# An antibody Fv against the toxin RelE

The starting design is an antibody Fv that sits over a loop and neighbouring strands of the addiction module toxin RelE, from candidate-phylum bacteria.

Target sequence: MNLSYKPQVIKQLKKLPLSEKKKVIRKLELLANDPLTGKQLKGELAGFRSLRVWPYRIIYEISKDEITVYSIAHRQGVYK

Starting design: VH: EVQLQQSGAELVKPGASVKLSCTASGFSIENRAIHWVKQRPEQGLEWIGRIGLALDSLRYDPKFQGKATITADTSSNSAYLQVSSLTSEDTAVYYCARFISEDDPASYWGQGTSVTVSS VL: DIQMTQTTSSLSASLGDRVTISCRASQDIDDALNWYQQKPDGTVKLLIYYASNLQSGVPSRFSGSGSGTDYSLTISNLEQEDVATYFCQQAKSKILTFGGGTKLEIK

Predicted structure:
Amino acid sequence: MNLSYKPQVIKQLKKLPLSEKKKVIRKLELLANDPLTGKQLKGELAGFRSLRVWPYRIIYEISKDEITVYSIAHRQGVYK
Amino acid sequence: EVQLQQSGAELVKPGASVKLSCTASGFSIENRAIHWVKQRPEQGLEWIGRIGLALDSLRYDPKFQGKATITADTSSNSAYLQVSSLTSEDTAVYYCARFISEDDPASYWGQGTSVTVSS
Amino acid sequence: DIQMTQTTSSLSASLGDRVTISCRASQDIDDALNWYQQKPDGTVKLLIYYASNLQSGVPSRFSGSGSGTDYSLTISNLEQEDVATYFCQQAKSKILTFGGGTKLEIK
């Protein structure tokens, strides 16, 4: 399944140390092959999914034949 | 203390537009989504949509697409709801709210803004 | 679109009673169900989140139960301050929906 990225995600990836970026990129490749692997979110973020790649999480959405990645952020800093 | 303070009551004519405000204190709207909810007289609650700046997400119930426009202004820490092409069906109390999230189960509602559409 | 149904639109009970308000979803919402109280003055607050969790500051006489498509709010030892309209709300899908509400009065 194809991945697309919100512009902020590109910025977030560029800020990551190389070792962390490699972990995240590998997780994104796995996500493309198994779109339902992330936890389904409830409440304010209903309709989104969260996939962990410690200490970060990937927030994404599935629509038609596309996965849209909305955020890749340090777990402690998300929504602070 | 978290609060959502809404603008005052509106009496407007059919065909006009109205823009309602919701000002947050105790948190930044950059970090949490603001939802809008409509309640017609003697009726239930209807979710209109939300604006989430953290995820760059804006969503509407399809029923309100084209009728409602939700915006935000970080410098005033405020969200706005514009309702266009007003008819009697738009006479309602409009609430803004912060709903629960995975990390924070607290929810906060504004006091509501009454909009009366009258010829 | 997930439809939320509260079959009972109004309910009359006595002080001290135990009342149960029902809510049904048109499909499985996996406990993504909240209960709100709207006082007569229009004030809205969250009582129960994710089907059964009591919000901080809400009296323990309120409780939530259910799963799948069928959910309930129970109020024990009914008090005058409980006069309100109670709404369920699903937070499973992208489009949030409320039940029609159940108005509670004290006779």

Binder residues are marked HC (heavy chain) or LC (light chain), and unmarked residues belong to RelE. Numbering is sequential along each chain, not by an antibody scheme. All structures and binding outcomes here are computational estimates, and none has been measured.

Both chains meet the target loop from Lys39 to Ala46. HC Arg32 forms a salt bridge with Glu44, HC Glu102 forms one with Lys39, and the light chain lies against Lys42 and Gly43. Nearby, HC Leu55 rests on a hydrophobic patch of Leu45, Phe48, Ile59 and Tyr70. Each design is made from the best so far, the incumbent, and compared with it.

## The loop backbone

HC Arg50 only grazes Glu44, Ala46 and Phe48, while LC Leu96 brushes Gly43 and Ala46. Is the HC R50D + LC L96Y design predicted to bind more tightly than the starting one?

Yes, far more tightly, and it becomes the incumbent. LC Tyr96 packs against Gly43 and Ala46 and hydrogen-bonds to the backbone of Gly43, Glu44 and Ala46, while HC Asp50 makes no lasting contact. A ring tipped with a hydroxyl probably suits this exposed backbone, though either edit could contribute.

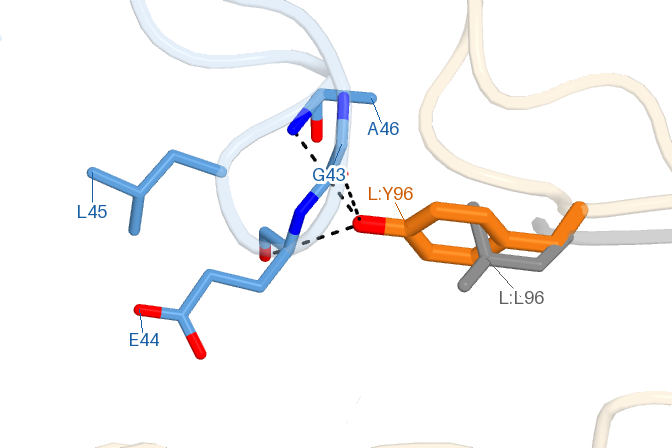
LC L96Y, with the old side chain gray, the new one orange, and target residues Gly43 to Ala46 blue. Dashes in these pictures mark polar contacts in a single prediction; a bond that most other predictions lack is treated as absent in the text.

## The rim at Lys6, Gln8 and Tyr79

HC Asn31 skims Tyr79, and HC Asp56 has a backbone hydrogen bond with Lys6. Would the modelled Fv bind better or worse after HC N31L + HC D56Y?

Worse. HC Leu31 finds no steady partner, and HC Tyr56 lies against Gln8 without the Lys6 bond. Losing that bond, or leaving a leucine exposed, may be the cost.

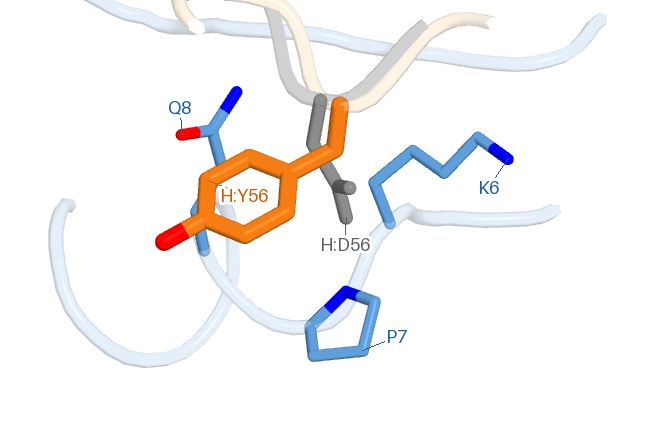
HC D56Y beside target Lys6, Pro7 and Gln8.

HC D56A + HC D103M replaces the aspartate bonded to Lys6 and another that hardly reaches Tyr79. Is the prediction a better binder, a worse binder, or an equivalent one?

A worse binder. HC Met103 packs against Tyr79, but HC Ala56 only brushes Lys6 and Gln8. Both replacements of HC Asp56 lose the Lys6 bond, suggesting that aspartate suits this lysine's surroundings, although neither is tested alone.

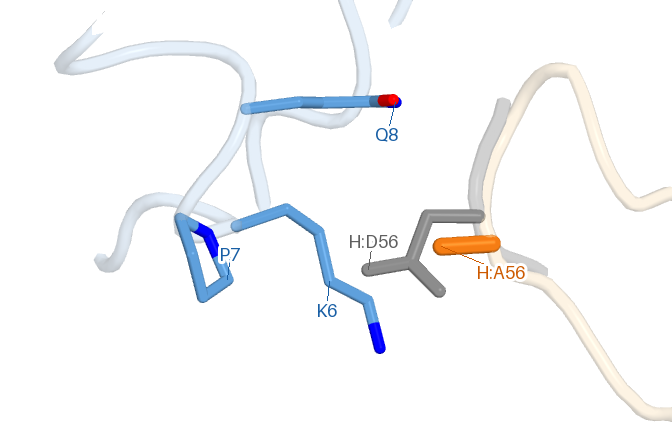
HC D56A with target Lys6, Pro7 and Gln8.

## Glu44 and its surroundings

HC Ile100 bonds to Glu44 backbone to backbone, and LC Lys94 lightly touches Ala46, Gly47 and Glu61. Is HC I100N + LC K94W expected to bind more tightly than the incumbent?

No, less tightly. HC Asn100 keeps the backbone bond and LC Trp94 leans on Gly47. Despite gains elsewhere, hydrogen bonds from LC Tyr96 to Ala46 and from HC Leu55 to Gln8 disappear, so the bulky tryptophan may disturb the fit.

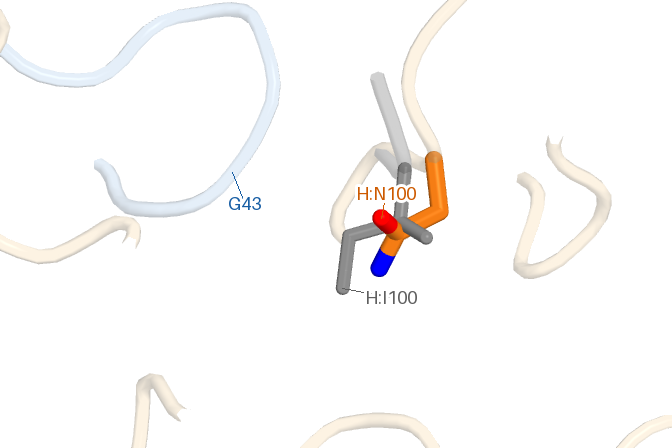
HC I100N near target Gly43.

HC Arg32 pairs with Glu44, HC Ser101 packs against it, and HC Ala54 has a backbone bond to Gln8. Would predicted binding be better or worse after HC R32H + HC A54Y + HC S101H?

Worse. HC Tyr54 adds a hydrogen bond to Glu44 and contact with Leu45, and HC His101 meets Glu44, Leu45 and Tyr79. However, the shorter, mostly neutral HC His32 scarcely reaches Glu44, and the lost salt bridge plausibly outweighs those additions.

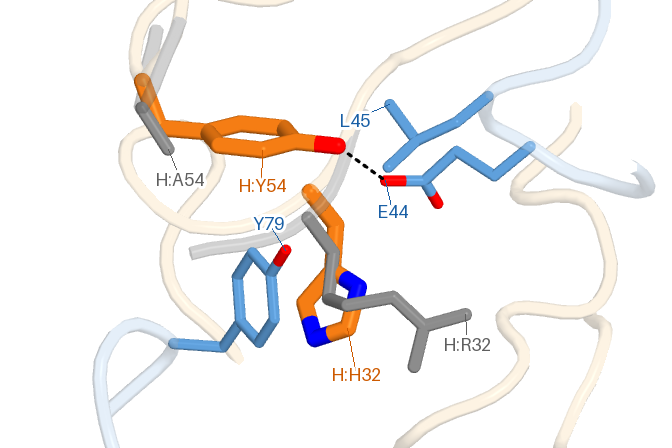
HC A54Y + HC R32H with target Glu44, Leu45 and Tyr79.

HC Phe99 lies against Glu44, and LC Ser93 grazes Ala46. Evaluate HC F99Y + LC S93G: is the modelled binder better, worse, or equivalent?

Worse. HC Tyr99 still meets Glu44, and LC Gly93 stays at the margin. HC Leu55 loses its Gln8 bond while LC Lys94 gains a salt bridge with Glu61, so the contacts offer no clear explanation.

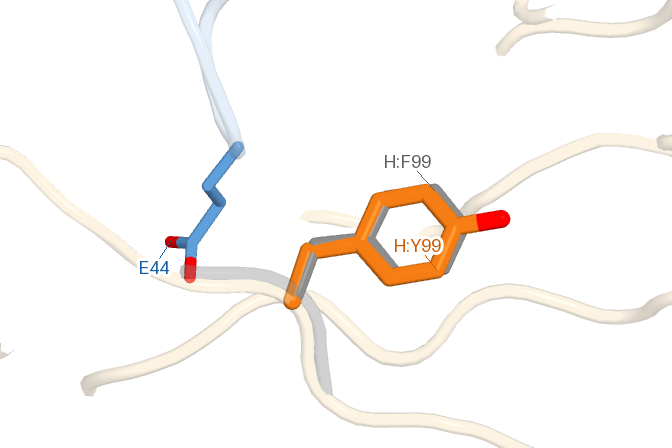
HC F99Y beside target Glu44.

HC A54V + HC D103R alters the alanine bonded to Gln8 and the aspartate skimming Tyr79. Does this design bind more tightly than the incumbent in the prediction?

No, less tightly. HC Val54 trades the Gln8 bond for contact with Tyr79, and HC Arg103 lies against Lys80. The missing bond or the meeting of two positive charges could be responsible.

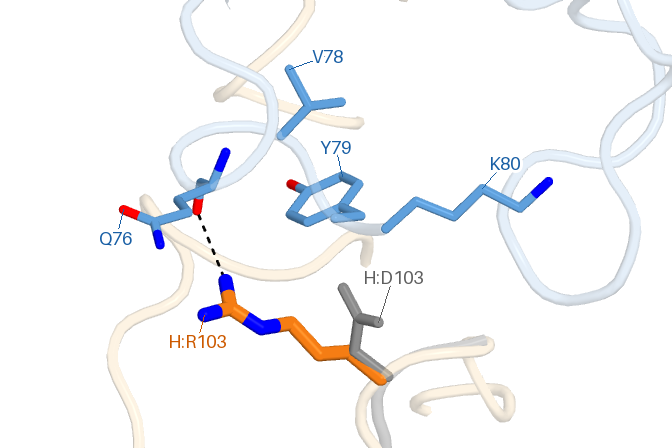
HC D103R with target Gln76, Val78, Tyr79 and Lys80.

LC Ser93 just reaches Ala46, and LC Tyr96 bonds to the loop backbone. Would you expect better or worse binding after LC S93G + LC Y96L?

The prediction is worse. LC Gly93 remains marginal, and LC Leu96, lacking a hydroxyl, only brushes Gly43 and Ala46. This supports a role for the tyrosine, although LC S93G appears in both this and an earlier losing design and may share the blame.

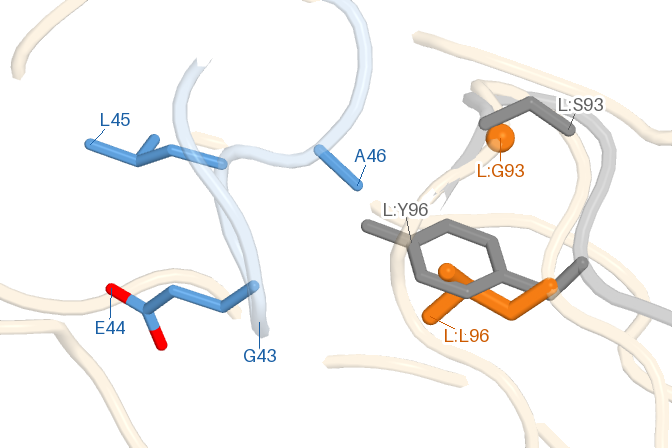
LC Y96L + LC S93G beside target residues Gly43 to Ala46.

## The patch around Phe48 and Tyr70

HC His35 contacts Glu44, while HC Leu55 covers Phe48, Ile59 and Tyr70 and has a backbone bond to Gln8. Is HC H35D + HC L55E computed to be a better, worse, or equivalent binder?

A far worse binder, with a different pose. HC Asp35 has no stable contact, and HC Glu55 instead meets Arg52 and pairs with Arg57. A carboxylate probably suits neither the hydrophobic patch nor the neighbourhood of acidic Glu44.

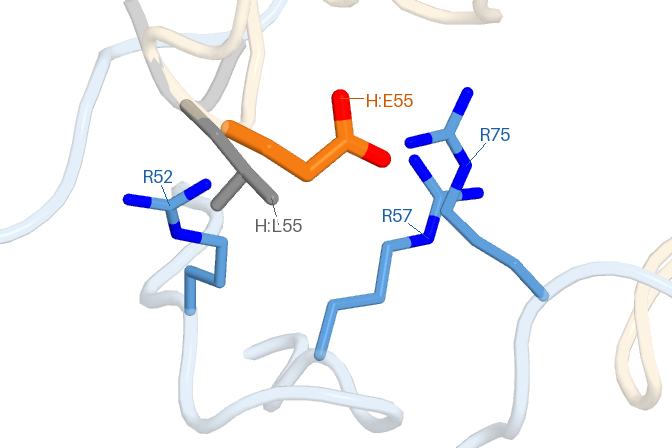
HC L55E with target Arg52, Arg57 and Arg75, the incumbent overlaid on this design's pose.

HC Ser57 rests on Tyr70, and HC Ser101 on Glu44. Is HC S57N + HC S101T predicted to hold the target more tightly than the incumbent does?

No, far less tightly. HC Asn57 additionally reaches Phe48, and HC Thr101 reaches Tyr79, but HC Arg59 stops packing against Phe48 and HC Arg32 against Glu44. The larger side chains may displace their neighbours, though this hardly explains so large a drop.

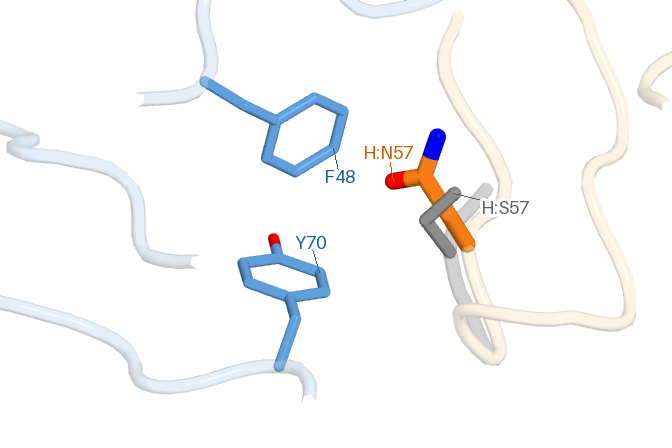
HC S57N beside target Phe48 and Tyr70.

## The loop from Gln40 to Leu45

HC Arg32 and LC Asp30 form salt bridges with Glu44 and Lys42, respectively. Would modelled binding be better or worse after HC R32N + LC D30E?

Far worse, and no reliable pose emerges from which to read contacts. Asparagine cannot replace arginine's charge, which seems the likelier problem, but the longer glutamate might also fit Lys42 poorly.

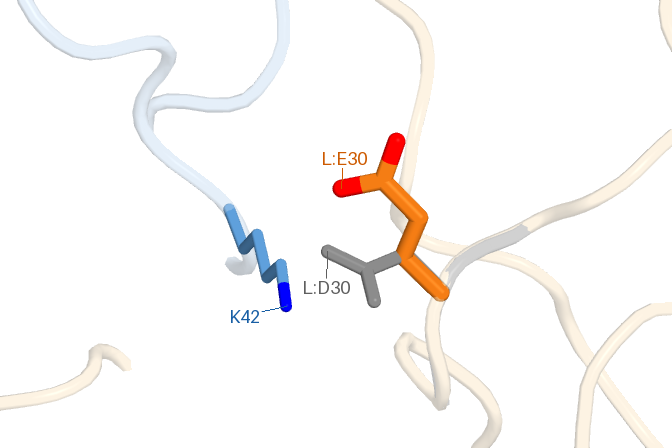
LC D30E near target Lys42, with the design laid onto the incumbent's pose.

HC R32E + HC G52A + HC S101L changes two partners of Glu44 and a glycine with no steady contact. Is the expected result a better binder, a worse one, or an equivalent?

A far worse one, which cannot be placed on the target with confidence. Repulsion between HC Glu32 and Glu44 is a plausible cause. Every replacement of HC Arg32 removes its positive charge and fares badly, though always alongside other edits.

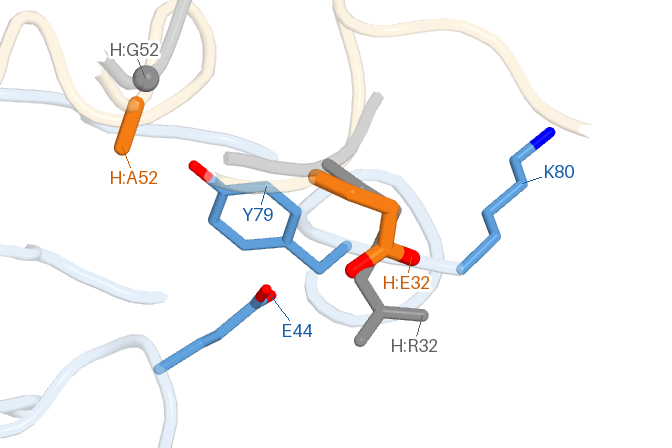
HC R32E + HC G52A with target Glu44, Tyr79 and Lys80, laid onto the incumbent's pose.

HC Ser101 contacts Glu44, while LC Lys92 skims Gln40, Leu41, Ala46 and Gly47. Is HC S101R + LC K92L computed to bind more tightly than the incumbent?

Yes, more tightly, and both edits carry forward. HC Arg101 packs against Glu44, with no salt bridge seen, and LC Leu92 settles on Gln40 and Lys42. Adding positive charge near Glu44 and removing it near Lys42 may both help, as may the leucine's packing.

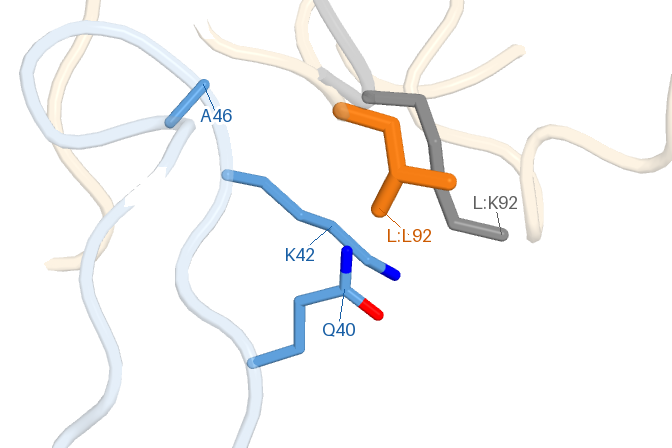
LC K92L with target Gln40, Lys42 and Ala46.

HC Gly52 and HC Ala106 have no lasting target contact, while LC Ala91 touches Gly43 and bonds to its backbone. Would predicted binding be better or worse after HC G52F + HC A106N + LC A91L?

Better, and this design becomes the incumbent. HC Phe52 reaches Leu45, LC Leu91 keeps the Gly43 contacts, and HC Asn106 stays off the target. New hydrophobic packing is a likely reason, though no edit is isolated.

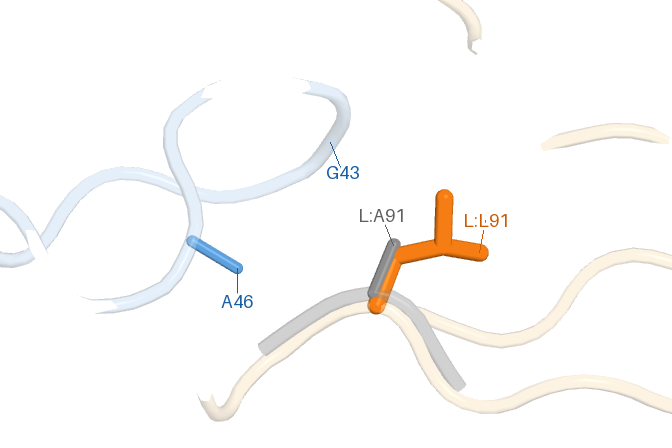
LC A91L beside target Gly43 and Ala46.

HC Phe52 covers Leu45, HC Arg59 bonds to the Ala46 backbone and lies on Phe48, and LC Leu91 holds Gly43. Evaluate HC F52T + HC R59S + LC L91F: is the predicted binder better, worse, or equivalent?

Far worse. HC Thr52 only grazes Leu45, and HC Ser59 loses steady contact. LC Phe91 keeps Gly43 and reaches Lys42, but LC Asp30 and LC Ala32 no longer pack against that lysine. The shorter residues probably leave gaps, while the ring may crowd its neighbours.

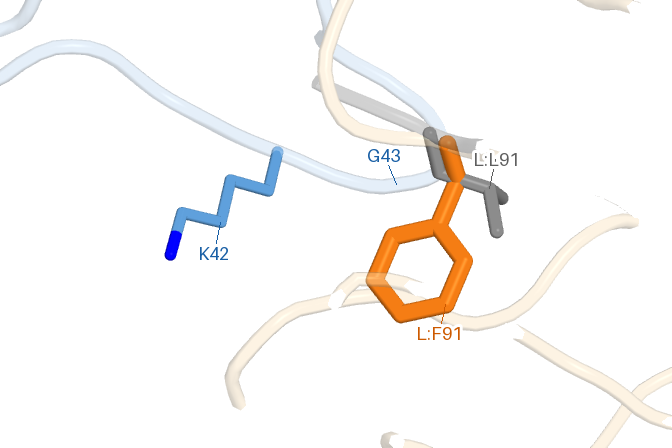
LC L91F beside target Lys42 and Gly43.

## The whole interface

The best design carries HC R50D + HC G52F + HC S101R + HC A106N + LC A91L + LC K92L + LC L96Y. Its interface is confidently modelled, and it is predicted to bind far better than the start.

Final design: VH: EVQLQQSGAELVKPGASVKLSCTASGFSIENRAIHWVKQRPEQGLEWIGDIFLALDSLRYDPKFQGKATITADTSSNSAYLQVSSLTSEDTAVYYCARFIREDDPNSYWGQGTSVTVSS VL: DIQMTQTTSSLSASLGDRVTISCRASQDIDDALNWYQQKPDGTVKLLIYYASNLQSGVPSRFSGSGSGTDYSLTISNLEQEDVATYFCQQLLSKIYTFGGGTKLEIK

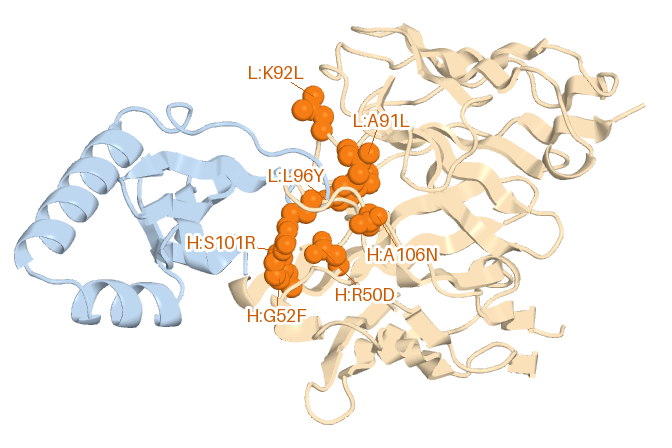
The final complex, with RelE pale blue, the binder pale orange, and side chains that differ from the start as orange spheres.

The predictions favor a binder that grips the target loop with complementary charges: HC Arg32 and HC Arg101 at Glu44, LC Asp30 at Lys42, and HC Glu102 at Lys39. They also favor hydrogen bonds to the loop backbone, from LC Tyr96, HC Arg59 and the main chains of HC Ile100 and LC Leu91. Hydrophobic side chains suit HC 52 over Leu45, HC 55 over Phe48, Ile59 and Tyr70, and LC 92 along Gln40 and Lys42. At the edge, HC Asp56 by Lys6 and the small HC Ser57 by Tyr70 appear worth keeping.

Because the edits come in groups, these individual preferences are inferences. The predictions argue against removing the charge at HC 32, putting acids beside Glu44 or on the hydrophobic patch, and adding bulk that gains contacts at the expense of established ones.